Engineer: The target is a VRR-NUC domain-containing protein from Negativicoccus succinicivorans, possibly just one domain of it, and the design is a 67-residue helical minibinder.

Target sequence: MIDERDVERYLIKECEKRGWLCWKFVSPGRRGVPDRIVIRPGAVAFVEVKRKGGRVSPLQLRRIDELTRRGVAARVVKTKGDIDEMIREWESRDEV

Starting binder: SKEEEFKALLKYIKSGLPLEYRVALARLAIKIAKSDWNSKKMKEYVKEAKKLMKEAKKELKKEEKKQ

Where does the binder sit?

Analyst: Across a set of strands, their neighboring loops and a helix, where the target offers nonpolar residues such as W23, F25, I39 and V44, along with the charged R30 and R70. Every structure and binding effect here is a prediction, and none of these binders has been made or tested.

Engineer: The first step changes the binder's E to L at position 20 and K to H at position 31, both in helix 2. E20 touches the target's P28 and forms a salt bridge with R30, while K31 lies against the target's W23. What happens?

Analyst: Predicted affinity falls sharply, and the variant has no reliable placement on the target. Leucine cannot pair with arginine, and histidine may cover W23 less well than lysine's long chain, but this step cannot separate the two effects.

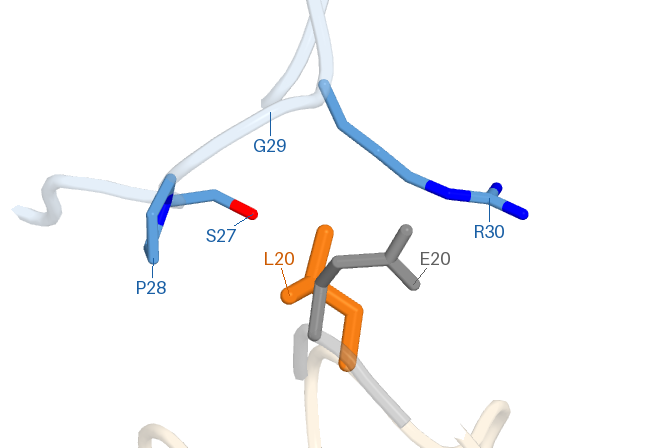
E to L at binder position 20 near target P28 and R30, with the old side chain gray, the new one orange and target residues blue. Only one of the repeated predictions is pictured each time, with dashes for its possible hydrogen bonds; the text counts only contacts that most of the models share.

Engineer: What about L to M at position 25 with K to W at position 31? L25 only grazes the target's F25, I37 and F46, and K31 has its W23 contact.

Analyst: That is a large predicted loss, with no dependable binding geometry. A bulky tryptophan might crowd the target's own, though the methionine could also be responsible.

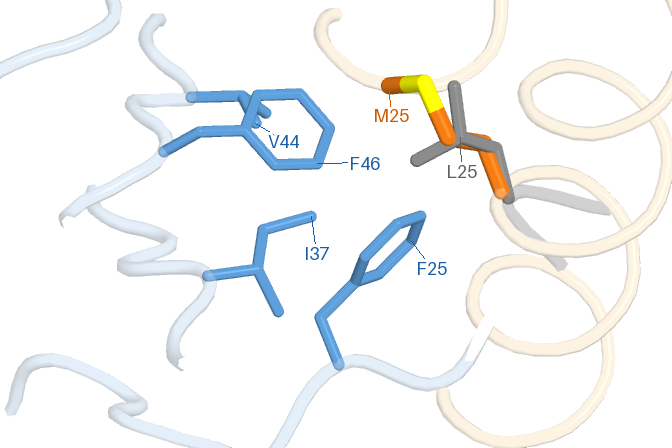
L to M at binder position 25, beside target F25, I37, V44 and F46.

Engineer: Take Y to R at position 12 and E to P at position 20. Y12, in helix 1, rests on the target's V44 and V72, and E20 pairs with R30.

Analyst: The variant is a far poorer predicted binder, and its position is uncertain. Arginine brings charge to a nonpolar patch, while proline removes the salt bridge and may disturb the helix. Either could account for it.

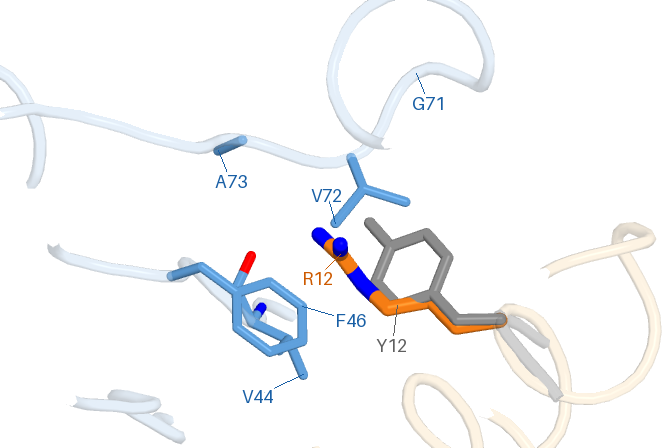
Y to R at binder position 12, laid onto the earlier design's pose near target V44 and V72.

Engineer: How about Y to Q at position 21 and I to F at position 32? Y21 nestles among the target's F25, R30, V33 and L67, and I32 meets its L21, W23 and I39.

Analyst: It is predicted to bind much worse and finds no convincing fit. Glutamine probably cannot replace the ring's broad surface, and phenylalanine may be too large for its spot.

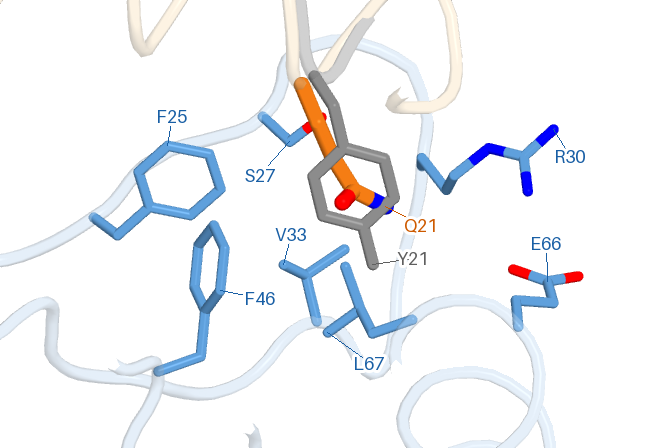
Y to Q at binder position 21, among target F25, R30, V33 and L67.

Engineer: And K to R alone at position 31, the lysine against W23?

Analyst: Predicted affinity is essentially unchanged, so the starting design remains the current lead. Arginine also lies against W23, suggesting that another long, flexible chain can do the job. A backbone hydrogen bond appears between the binder's E4 and the target's G42, with no evident benefit.

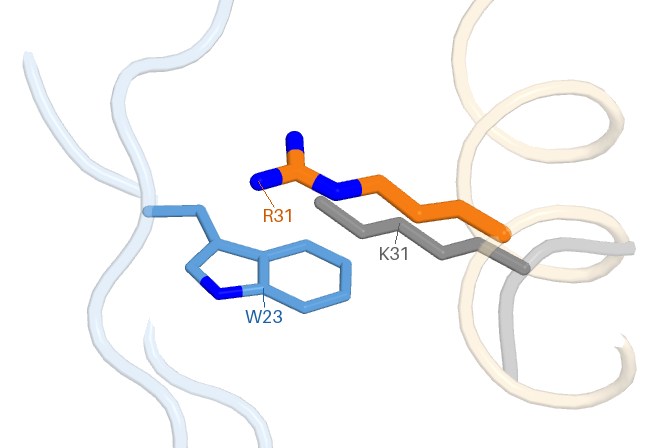
K to R at binder position 31, next to target W23.

Engineer: Next is Y to N at position 21 and A to M at position 24. Y21 sits in that cluster around the target's F25, which A24 also touches.

Analyst: By the score it is far inferior, with no trustworthy arrangement of the complex. A small polar residue again replaces the ring, and methionine may need more room than there is. Neither change is isolated.

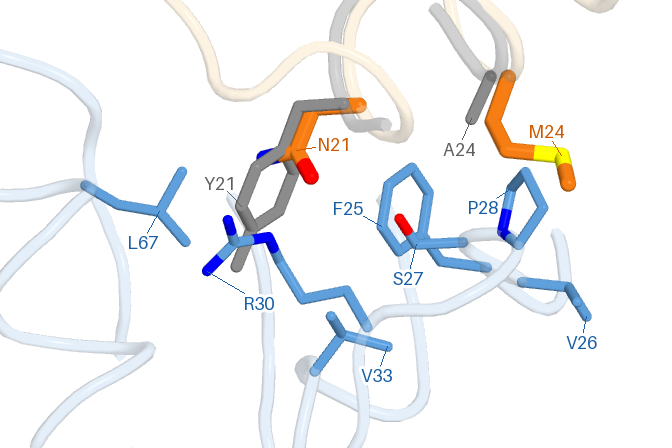
Y to N at binder position 21 and A to M at position 24, laid onto the earlier design's pose near target F25, V33 and L67.

Engineer: What does E to L at position 20 do by itself, given the glutamate's contacts with P28 and R30?

Analyst: It gives a predicted loss and leaves the placement in doubt. The missing salt bridge is the likely cause. The drop is smaller than in the first step, so histidine at 31 probably added to that one.

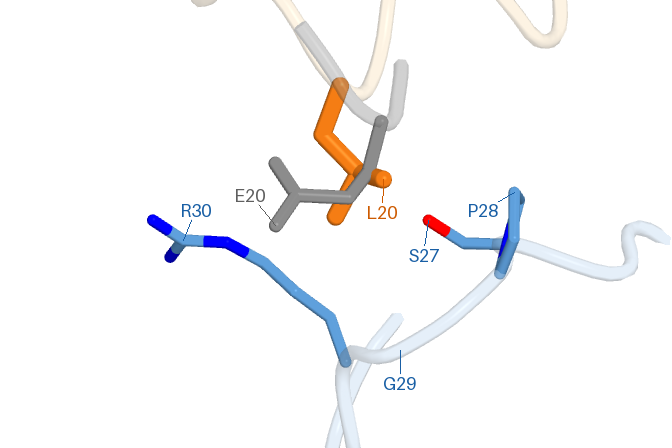
E to L at binder position 20, facing the target loop from S27 to R30.

Engineer: Then Y to F at position 12, where the tyrosine covers V44 and V72?

Analyst: Predicted affinity falls, and the binder no longer settles in a clear position. Only the hydroxyl is gone, which suggests that it matters, although those nonpolar contacts do not explain why.

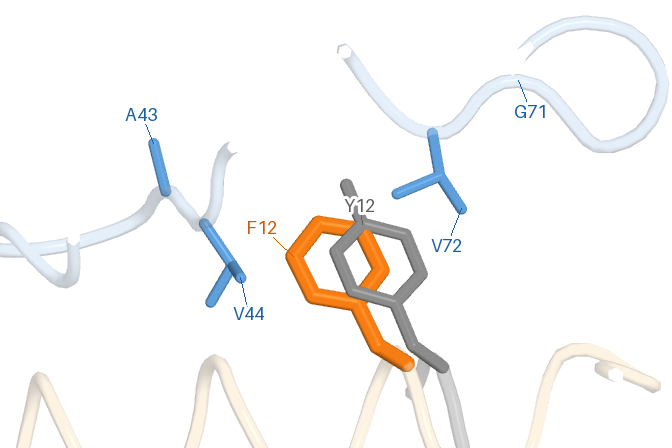
Y to F at binder position 12, near target V44, G71 and V72.

Engineer: Consider S to W at position 1 and P to E at position 18. S1 brushes the target's P41, and P18, in the loop between helices 1 and 2, touches R30.

Analyst: The predicted loss is large, and no reliable complex emerges. Proline may hold the loop in a useful shape, but the terminal tryptophan cannot be ruled out.

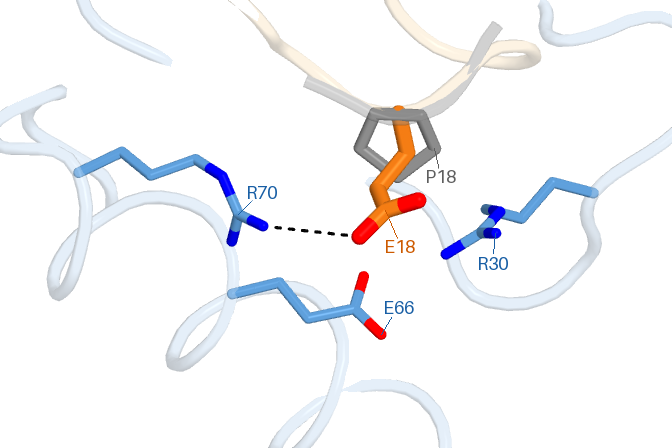
P to E at binder position 18, with target R30, E66 and R70.

Engineer: In the same loop, what about G to D at position 16? The glycine's backbone hydrogen-bonds to the target's R70.

Analyst: This one is predicted to bind far better and becomes the current lead. Aspartate keeps the backbone bond, lies against R70 and forms a salt bridge with it. That charge pairing probably anchors the loop. Elsewhere, the binder's Y21 gains a hydrogen bond to the target's E66, and the backbone bond from E4 to G42 appears.

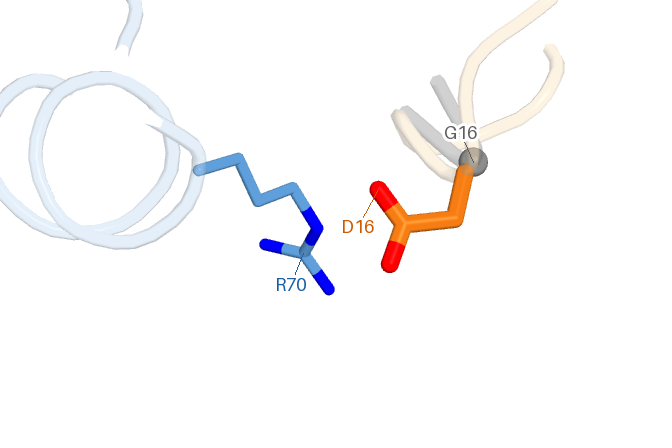
G to D at binder position 16, beside target R70.

Engineer: On that background come A to G at position 24 and L to A at position 28. A24 touches the target's F25, and L28 reaches W23, F25 and I37.

Analyst: The pair brings a predicted gain, and both changes go into the current lead. G24 only skims F25 and V26, and A28 keeps just W23. However, the binder's Y12 now hydrogen-bonds to the backbone of the target's G71, and Y21 also presses against F46 and E66. Less bulk may let the helices seat better, though neither change can be credited alone.

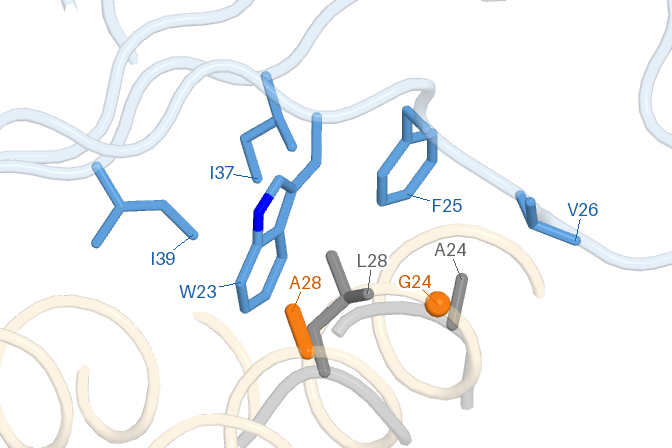
L to A at binder position 28 and A to G at position 24, opposite target W23, F25, V26 and I37.

Engineer: In helix 1, take E to K at position 4 and E to M at position 5. E4 touches P41 and has the backbone bond to G42, while E5 lies along the target's I39, R40 and P41.

Analyst: The score is about level, so neither is kept. K4 makes the same contacts, as a backbone bond needs no particular side chain. M5 also reaches the target's L21, without any net predicted gain.

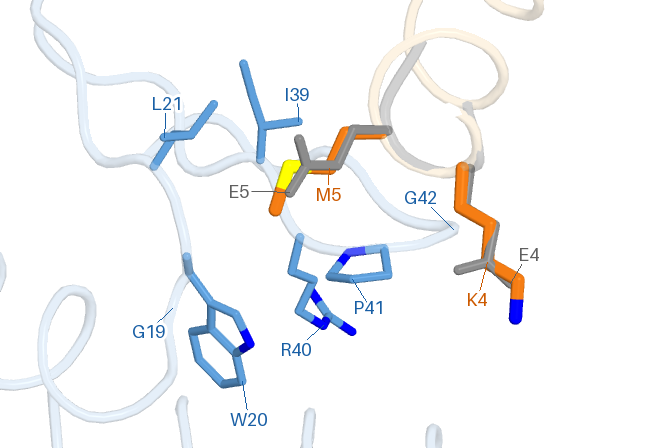
E to M at binder position 5 and E to K at position 4, near target L21, I39, P41 and G42.

Engineer: Suppose E to K at position 4 comes with S to M at position 35 instead. E4 is still at P41 and G42, and S35, in helix 2, has no lasting contact with the target.

Analyst: Predicted affinity rises, and the current lead takes both. K4 preserves the old contacts, while M35 reaches the target's L21 and W23. Covering more nonpolar surface is a plausible reason, but the methionine never appears without the lysine.

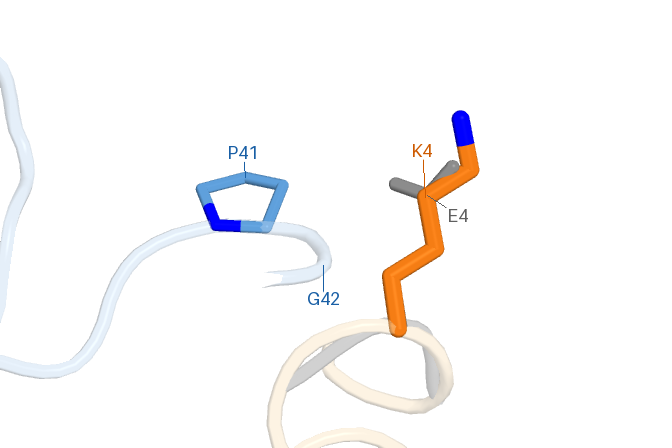
E to K at binder position 4, beside target P41 and G42.

Engineer: What follows from E to M at position 5 with Y to L at position 12? E5 lies along I39, R40 and P41, and Y12 touches V72 and hydrogen-bonds to G71.

Analyst: The result is a poorer predicted binder, so it is set aside. M5 again adds L21, and L12 touches V44 and V72 but cannot bond to G71. Since M5 was tolerated in an earlier pair, the tyrosine's removal is the likelier cause, consistent with the phenylalanine result.

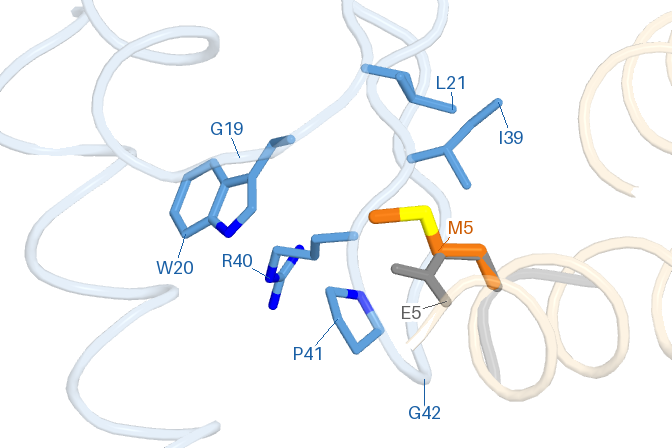
E to M at binder position 5, near target L21, I39, R40 and P41.

Engineer: How does I to V at position 32 fare? The isoleucine meets L21, W23 and I39.

Analyst: Predicted binding holds steady, and the current lead stays. Valine keeps only W23, so the other contacts seem dispensable here, perhaps because M35 also covers L21.

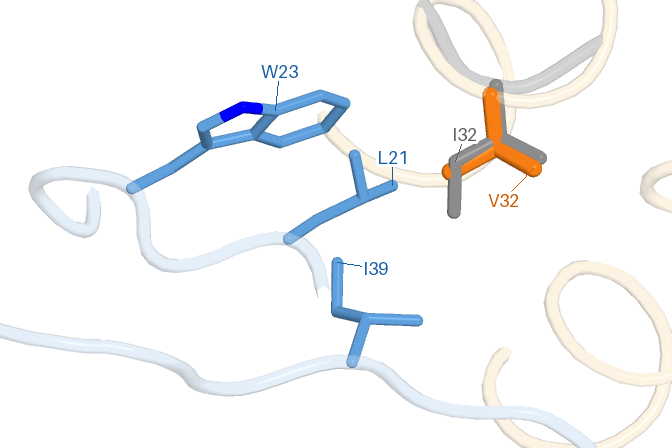
I to V at binder position 32, facing target L21, W23 and I39.

Engineer: And V to I at position 23 with K to E at position 31? The binder's V23 touches the target's P28, and K31 lies against W23.

Analyst: There is no appreciable predicted change, so neither is adopted. I23 still meets P28, and E31 still meets W23. Tolerance of the charge reversal suggests that position 31 works mainly through its carbon chain.

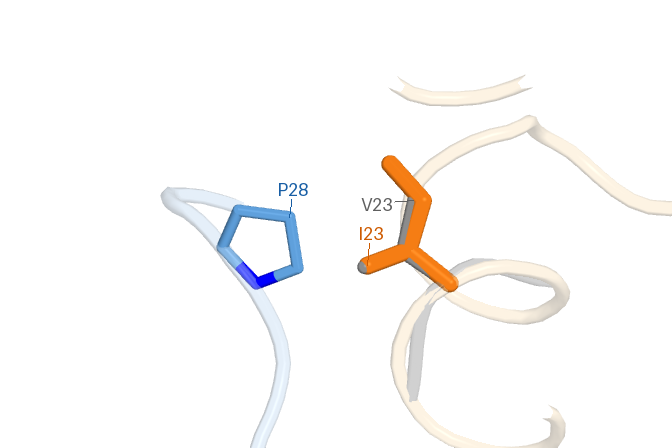
V to I at binder position 23, next to target P28.

Engineer: Which design comes out best overall?

Analyst: The one carrying K4, D16, G24, A28 and M35. It is predicted to bind far better than the start, with a confidently modelled interface.

Final binder: SKEKEFKALLKYIKSDLPLEYRVGLARAAIKIAKMDWNSKKMKEYVKEAKKLMKEAKKELKKEEKKQ

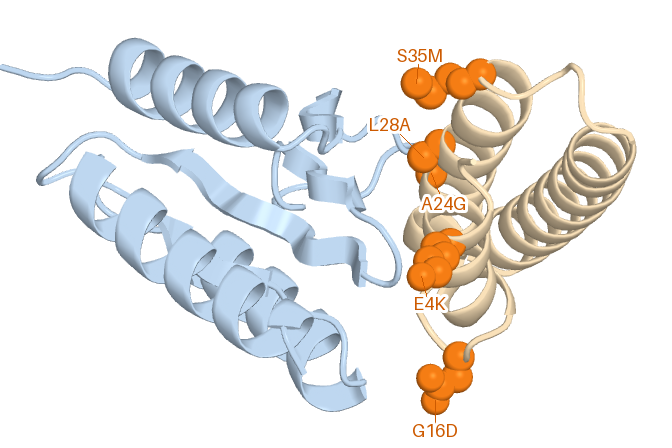
The whole final complex, with the target pale blue, the binder pale orange and the side chains that differ from the start as orange spheres.

Engineer: So what does this target want from a binder?

Analyst: The predictions favor acidic residues facing its arginines: binder D16 at R70 and E20 at R30. They favor tyrosine at 12, where the hydroxyl can reach G71, and keeping Y21 among the target's F25, V33, F46 and L67, though its replacements came only in pairs.

Along helix 2, they favor small residues at 24 and 28 together, and methionine at 35, alongside K4, to cover the target's L21 and W23. Position 31 accepts flexible chains of either charge, 32 accepts isoleucine or valine, and 4 and 5 look permissive.

The clearest things to avoid are losing the acid at 20 or the hydroxyl at 12. Rings at 31 or 32, methionine at 24 and replacing P18 also deserve caution, since each belongs to a pair with a large predicted loss.